Designing a minibinder against an IS200-like transposase domain

The target is a transposase IS200-like domain-containing protein from unclassified bacteria, and the sequence used here may be one domain of it. The site lies toward its C-terminus, where helices and loops present both hydrophobic and charged side chains.

Target sequence: MKLKKCKRFNDLNCAHELTFSCYKNQSFLTKERTRSYFIEAVVQAKEKHNFHLWAYVIMPEHVHMLIYPIYENYSISNILLSIKQSVSRKALIYLRKHNPDGLKWLATGQKHTPYRFWQDGGGYDRNVISREALIKMVDYIHNNPVRRGLVKNPEDWKWSSIKGWSGNGKGPIPIDIDSFPVI

Starting binder sequence: KVPLRIFYKFLYEFYREVRKEGVDDSGFLDLVLKYLDVSKIKNEEDLLNFFEEMFEKYVKLMR

Here is the predicted structure of the unmutated complex.
């Protein structure tokens, strides 16, 4: 009914932290090719579904995204479907043509869904409603590679939004930082 | 007013300074947010001075 839970932002919508993983938590996102599929999918989904991308990190086996839907009538399910299906389709086309042996890592043993790139049912969609929670979420996203022991400093991980936030360049996906709430 | 980009620039710079002291940095942002009074921050220099104060306080607490 009423969506005035986002205190002091005067917004009809809330920011969403989205997390989803590769099938069986495998490191499918360590290859530049699959990272490129994801990057392209997110850029296209932003245009199609009208959301701001505030922060992200591409981990070897999962992703985090902080998004803000621009319009009141939005569907997180449709946003996720667009991103996930685009990556899956491109990955399967490539594997069938150029590396059929690699299909075994995606194989489910199921007749109706014989291959998966993404884990079914393992994702999260969390509303982020306060300025303090948003600030902490951006920091959490950017520090994920440090917590996982991939790098010593979050700025050393090329596959995140941190450079756009620190002012030291751009990450691989354009972010909408000017739309983020002011302190 | 100080842009949020400048806040995160300093945050990440001071994470590096905390780590140079051999201190775990996981609580630093919580301390910054606990003491931040945006009404006292008029420009970038005010924010830098605030972060320097928080850095000294944090390192002292963690030792």
């Amino acid at each position: 009914m009423k969506l005035k839970k986002c205190k002091r932002f005067n917004d009809l919508n809330c920011a969403h932290e989205l997390t989803f993983s590769c099938y069986k938590n495998q490191s499918f996102l360590t290859k530049e090719r699959t990272r490129s599929y994801f990057i392209e999918a997110v850029v296209q989904a932003k245009e199609k579904h009208n959301f701001h991308l505030w922060a992200y990190v591409i981990m070897p086996e999962h992703v985090h995204m902080l998004i803000y839907p621009i319009y009141e009538n939005y569907s997180i399910s449709n946003i996720l479907l667009s991103i996930k299906q685009s990556v899956s389709r491109k990955a399967l086309i490539y594997l069938r043509k150029h590396n059929p042996d690699g299909l075994k890592w995606l194989a489910t043993g199921q007749k109706h869904t014989p291959y998966r790139f993404w884990q079914d049912g393992g994702g999260y969609d969390r509303n982020v409603i306060s300025r303090e929670a948003l600030i902490k979420m951006v920091d959490y996203i950017h520090n994920n590679p440090v917590r996982r022991g991939l790098v010593k400093n979050p700025e050393d991980w090329k596959w995140s939004s941190i450079k756009g936030w620190s002012g030291n360049g751009k990450g691989p996906i354009p972010i909408d930082i000017d739309s983020f709430p002011v302190i | 007013k100080v842009p949020l980009r400048i806040f995160y620039k300093f945050l990440y710079e001071f994470y590096r300074e905390v780590r140079k002291e051999g201190v775990d940095d996981s609580g630093f942002l919580d301390l910054v947010l606990k003491y931040l009074d945006v009404s006292k921050i008029k420009n970038e220099e005010d924010l830098l001075n605030f972060f320097e104060e928080m850095f000294e306080k944090y390192v002292k607490l963690m030792r």

The binder is a three-helix miniprotein of 63 residues, so every residue numbered above 130 belongs to the target. All structures and outcomes described here are computed predictions, and none comes from an experiment. Each variant is made from, and compared with, the best design so far, called the working design.

The first variant is p.Leu4Met, in helix 1, where the leucine rests against target Trp165, Phe180 and Ile183. It ranks higher and becomes the working design. Methionine keeps these partners and also reaches Arg131 and Ile135, while binder Val2 gains a backbone hydrogen bond with Ile183. The longer, unbranched side chain probably fits across more of this largely hydrophobic patch.

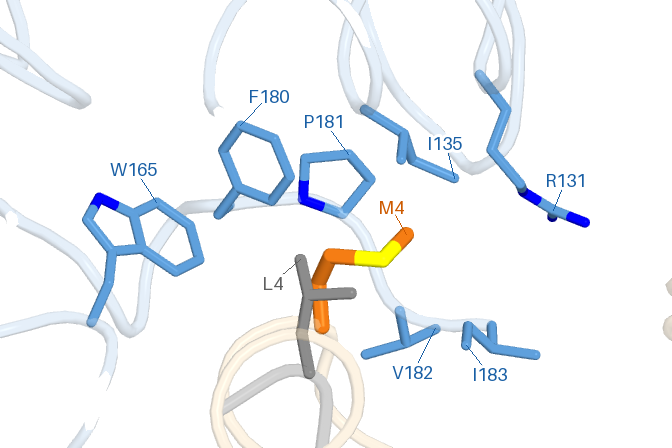
The p.Leu4Met mutation near target Arg131, Ile135, Trp165, Phe180 and Ile183, with the old side chain in gray, the new one in orange and target residues in blue. In every panel, a dashed line is a polar contact in that particular model; the text goes by what most predictions agree on, which may be fewer bonds.

In p.Tyr8Met + p.Tyr15Trp + p.Asp30Tyr, three interface residues change together. Tyr8 lies against target Ile135, Val138 and Trp165 and hydrogen-bonds to the Ile135 backbone, Tyr15 hydrogen-bonds to Asp139, and Asp30, in helix 2, forms a salt bridge with Lys136. The variant is a poorer predicted binder and is set aside. Met8 and Trp15 preserve the packing, but the hydrogen bonds and salt bridge disappear. These losses may explain the result, though no single mutation can be blamed.

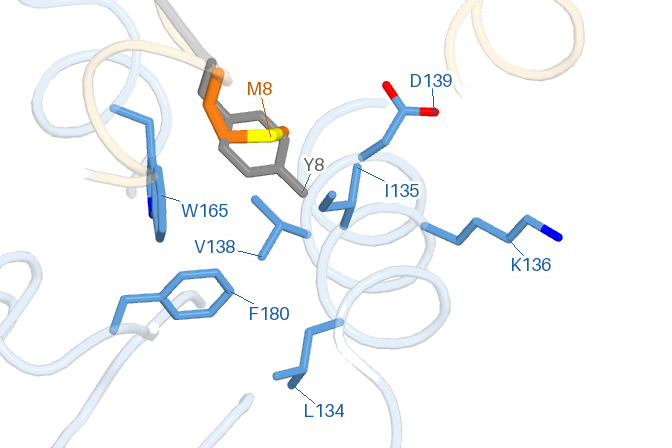
The p.Tyr8Met mutation beside target Ile135, Val138 and Trp165.

The mutation p.Leu47Glu alters a helix 3 leucine that has no consistent contact with the target. By the model, this variant is far less likely to bind, and it is dropped. No reliable bound arrangement emerges. The leucine may help hold the binder's helices together, a role that a charged side chain would fill poorly.

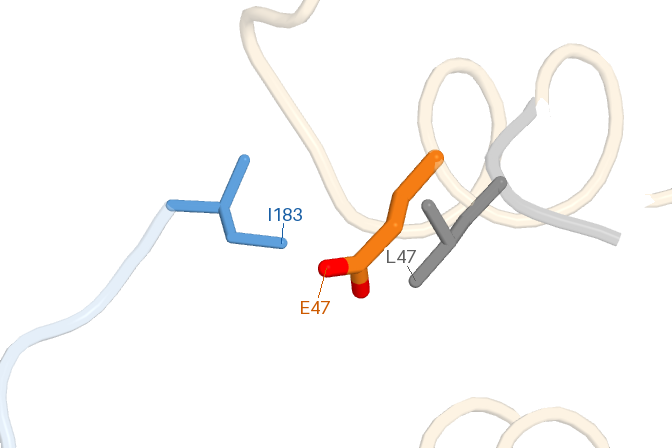
The p.Leu47Glu mutation overlaid on the working design's pose, near target Ile183.

In helix 2, p.Leu33Tyr replaces a leucine that leans on target Ile135 and Lys136. The modelled interface deteriorates, so leucine stays. Tyr33 finds no lasting partner, the binder shifts, and contacts with Arg131, Ser166 and Ile183 are lost elsewhere. The ring is probably too bulky for the space the leucine occupies.

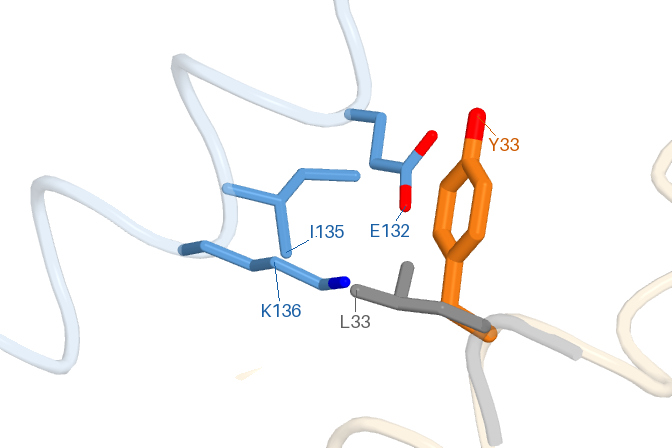
The p.Leu33Tyr mutation with target Glu132, Ile135 and Lys136.

The variant p.Leu47Asp returns to the helix 3 leucine that lacks a regular target partner. It ranks far lower and is discarded. Again the binder cannot be placed with confidence. Since both acidic replacements behave alike, the likely problem is putting negative charge where the fold needs a hydrophobic residue.

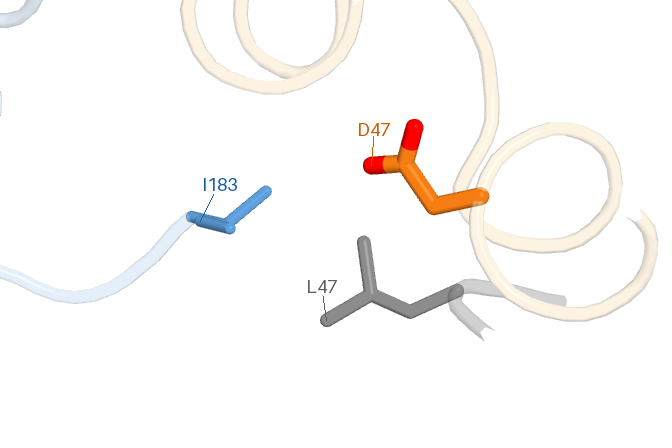
The p.Leu47Asp mutation overlaid on the working design's pose, near target Ile183.

Next comes p.Arg5Lys + p.Tyr12Trp + p.Leu29Asn. Arg5 touches target Ile177 and pairs with Asp178, while Tyr12 hydrogen-bonds to His142 and meets Ile162, Trp165 and Ser166. Leu29, in helix 2, covers Ile135, Lys136 and Asp139. The combination comes out far behind in the prediction and is not kept. With no dependable complex to inspect, contacts cannot identify the cause, although polar asparagine is a plausible poor substitute for a packed leucine.

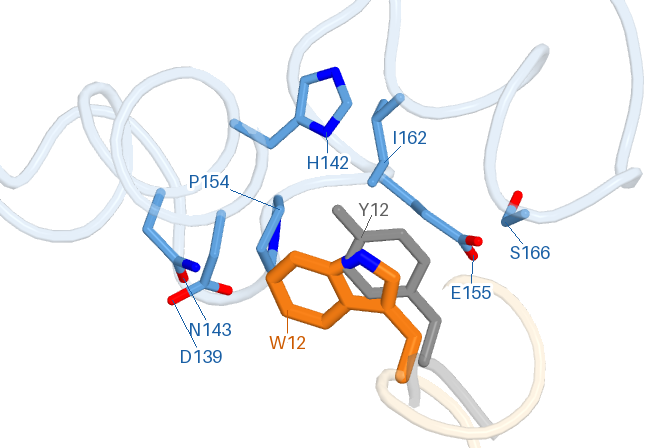
The p.Tyr12Trp mutation among target His142, Ile162 and Ser166.

With p.Arg16Lys, the change falls on a helix 1 arginine that forms a salt bridge with target Glu155. This variant is a better predicted binder and is carried forward. Lysine retains the positive charge but only grazes Glu155, so the contacts do not explain the gain.

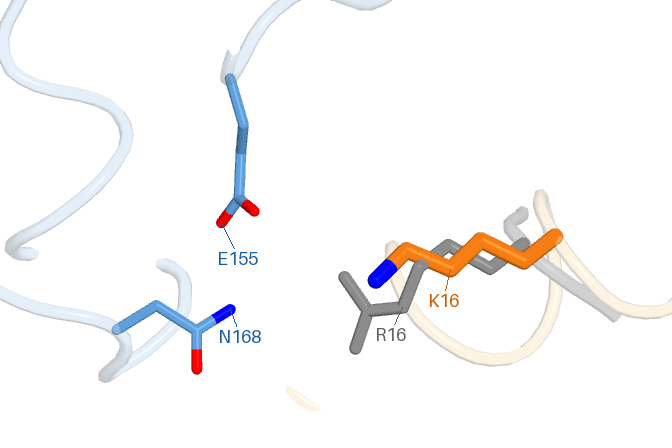
The p.Arg16Lys mutation with target Glu155 and Asn168.

The variant p.Tyr8Phe + p.Asp30Gln + p.Ile41Gln removes the Tyr8 hydroxyl that bonds to the target Ile135 backbone, neutralizes the aspartate paired with Lys136, and replaces a loop isoleucine that touches Ile183. It ranks far lower, leaving the working design unchanged. The model settles on no convincing placement. Lost polar interactions, a less hydrophobic loop or both could be responsible.

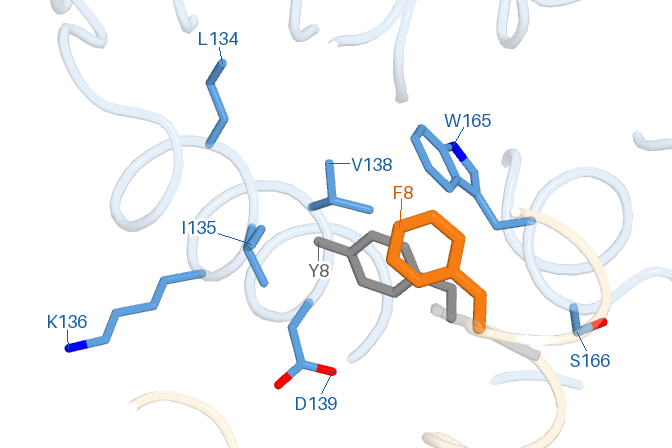
The p.Tyr8Phe mutation overlaid on the working design's pose, beside target Ile135, Val138 and Trp165.

Near the binder's N-terminus, p.Val2Tyr changes the loop residue whose backbone hydrogen-bonds to that of target Ile183. The model finds this variant less likely to bind, and valine is retained. Tyr2 merely brushes Val182 and Ile183, and the backbone bond is gone. A large ring may prevent the two chain ends from lying close together.

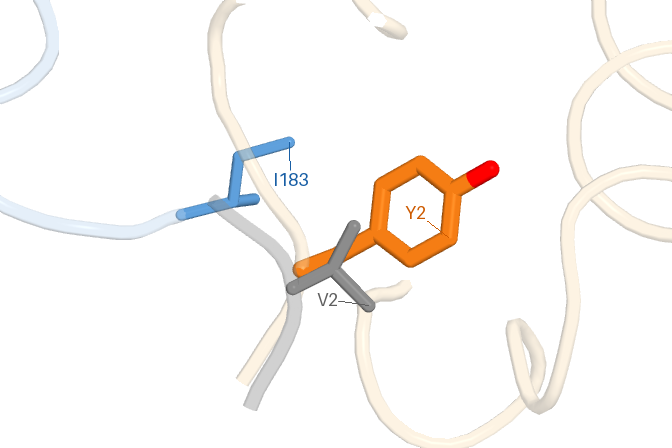
The p.Val2Tyr mutation next to target Ile183.

The mutation p.Tyr15Lys replaces the helix 1 tyrosine that lies against target Asp139 and hydrogen-bonds to it. The modelled interface improves, and lysine joins the working design. Lys15 forms a salt bridge with the same aspartate. Charge pairing appears to suit this spot well enough to outweigh some lost packing by binder Met4 and Leu29.

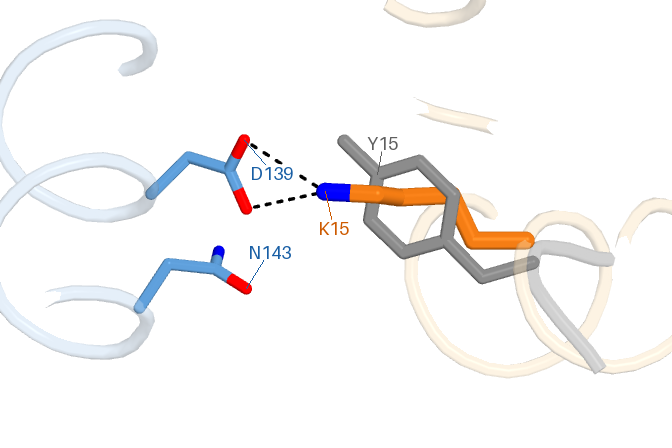
The p.Tyr15Lys mutation with target Asp139 and Asn143.

All of p.Arg5Lys + p.Leu11Tyr + p.Tyr12Trp lies in helix 1. At this stage Arg5 contacts target Ile177, Leu11 scarcely reaches Asp139, and Tyr12 sits against Pro154, Glu155, Ile162 and Ser166. The variant ranks about level and is not adopted. Lys5 adds a salt bridge to Asp178, Tyr11 hydrogen-bonds to Asp139, and Trp12 keeps the tyrosine's partners, so extra contacts need not bring a predicted gain. The tolerance of Lys5 and Trp12 here also casts suspicion on p.Leu29Asn in their earlier combination, though the backgrounds differ.

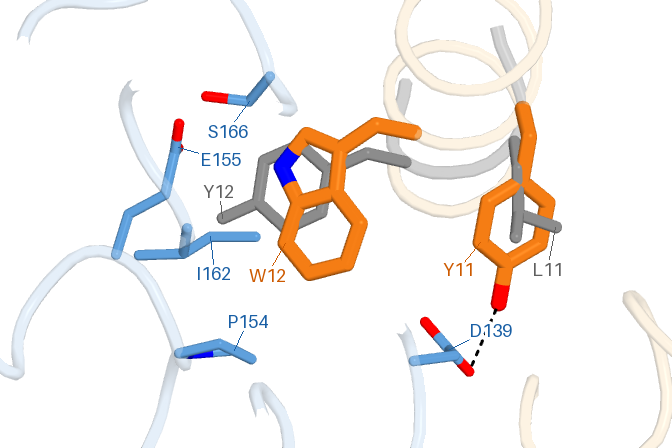
The p.Tyr12Trp and p.Leu11Tyr mutations near target Asp139, Pro154, Glu155, Ile162 and Ser166.

In p.Phe7Met, the residue replaced is a helix 1 phenylalanine touching target Ile135 and Ile183. The variant comes out ahead in the prediction and becomes the working design. Met7 keeps only the Ile183 contact, but Met4 now reaches Arg131 and Pro181 and forms a backbone hydrogen bond with the latter. A slimmer side chain may let the start of the helix settle closer to the target's tail.

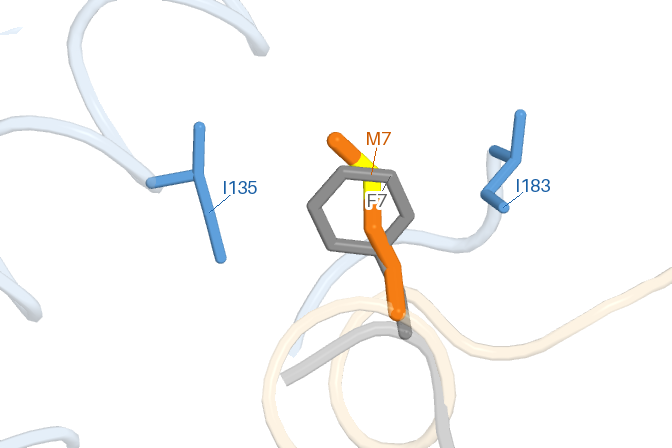
The p.Phe7Met mutation with target Ile135 and Ile183.

The mutation p.Tyr8Trp acts on a tyrosine now surrounded by target Ile135, Val138, Asp139, His142, Ile162 and Trp165, and hydrogen-bonded to His142. The result is a much poorer predicted binder, which is rejected. Trp8 loses His142 and Ile162, and the backbone bond between Met4 and Pro181 disappears. The larger indole probably fits this space badly and disturbs the neighbouring interface.

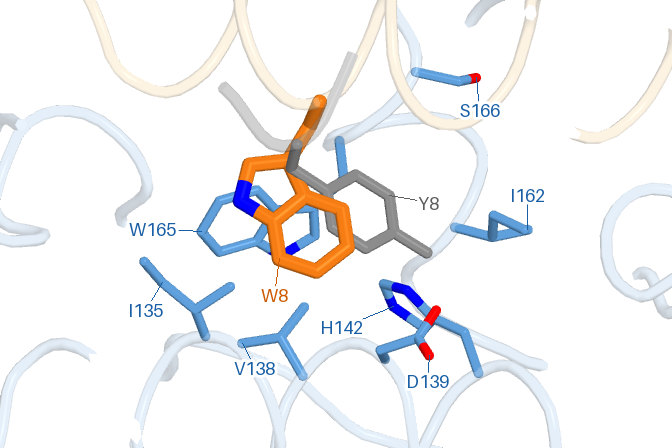
The p.Tyr8Trp mutation among target Ile135, Val138, Asp139, His142 and Trp165.

At the same position, p.Tyr8Ile exchanges the tyrosine, with its broad packing and bond to target His142, for a smaller branched residue. This variant ranks lower and is not retained. Ile8 touches Ile135, Val138, Trp165 and Phe180. Binder Tyr12 takes over the His142 bond but leaves Pro154 and Glu155, and Asp30 loses its salt bridge. Isoleucine may fill the site less well than a six-membered ring.

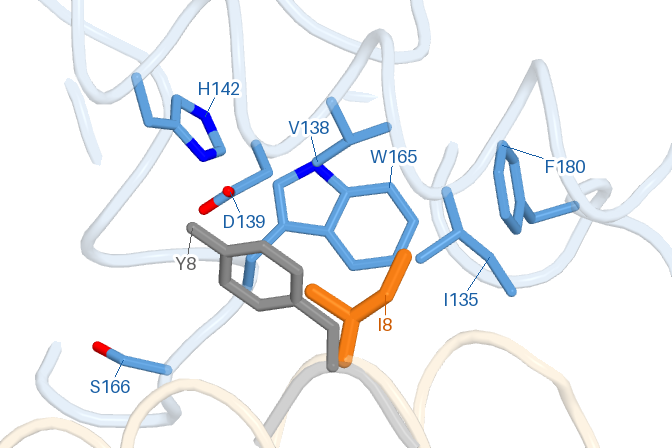
The p.Tyr8Ile mutation among target Ile135, Val138, Trp165 and Phe180.

The variant p.Val2Ile enlarges the loop valine that packs and pairs backbones with target Ile183. The prediction is essentially unchanged, and valine stays. Isoleucine makes the same contacts, which suggests that either β-branched residue supports the backbone pairing.

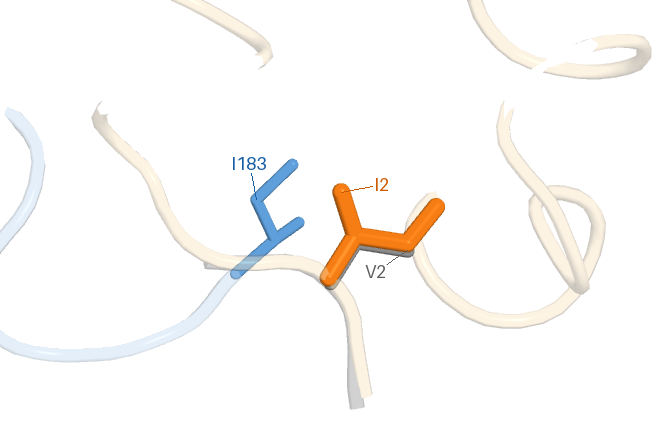
The p.Val2Ile mutation next to target Ile183.

In p.Tyr8Phe + p.Lys9Gln + p.Leu36Met, Tyr8 gives up the hydroxyl that bonds to target His142. Its neighbour Lys9 only skims Trp165 and Ser166, and the loop residue Leu36 has no persistent target contact. By the model, the variant is more likely to bind, and all three mutations are kept. Phe8 nestles against Ile135, Val138 and Trp165, Gln9 lies on Ser166 and Gly167, and Met36 lightly touches Ile183. Met4 loses its Pro181 bond but regains Trp165. Tyr12 now bonds to His142, perhaps making the position 8 hydroxyl dispensable while the ring remains. No mutation can be credited alone, but Phe8 is evidently acceptable in this setting, despite its earlier combination.

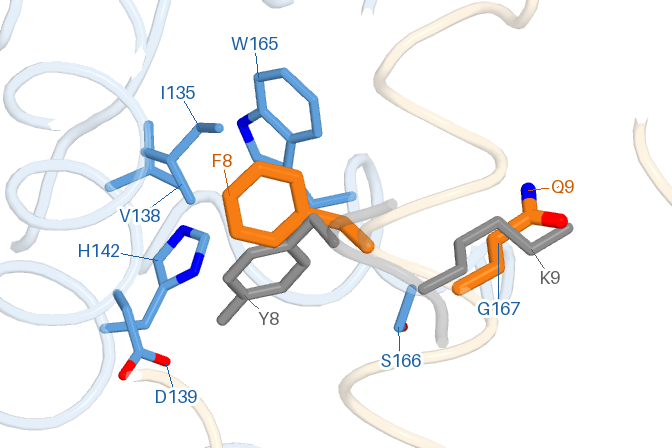
The p.Tyr8Phe and p.Lys9Gln mutations near target Ile135, Val138, Trp165, Ser166 and Gly167.

This variant is the best design overall and ranks far higher than the start in the prediction. It carries p.Leu4Met + p.Phe7Met + p.Tyr8Phe + p.Lys9Gln + p.Tyr15Lys + p.Arg16Lys + p.Leu36Met.

Final binder sequence: KVPMRIMFQFLYEFKKEVRKEGVDDSGFLDLVLKYMDVSKIKNEEDLLNFFEEMFEKYVKLMR

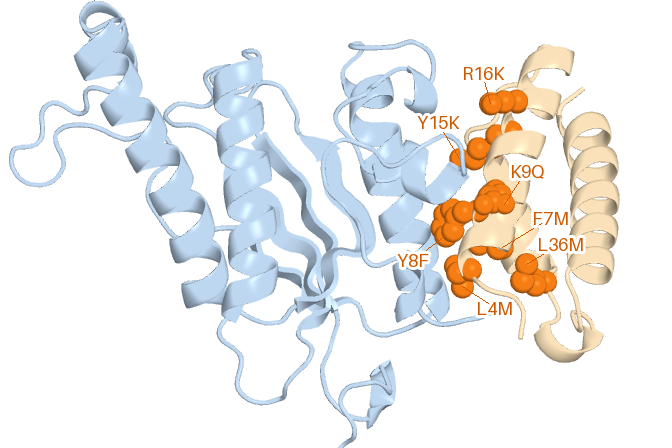
The final complex, with the target in pale blue, the binder in pale orange and side chains that differ from the start as orange spheres.

The predictions favor a binder whose first helix covers the hydrophobic surface formed by target Ile135, Val138, Trp165, Phe180 and Ile183, using flexible methionines at positions 4 and 7 and a six-membered aromatic ring at 8. Valine or isoleucine at 2 allows backbone pairing with Ile183. Farther along the helix, the favored contacts turn polar: Tyr12 bonds to target His142, Lys15 pairs with Asp139, and Lys16 and Arg19 face Glu155. Leucines 29 and 33 complete the packing around Ile135 from helix 2. The predictions disfavor tyrosine at 2 or 33, isoleucine and especially tryptophan at 8, and acidic residues at 47, where the leucine probably supports the fold and, in the final complex, also touches target Ile183.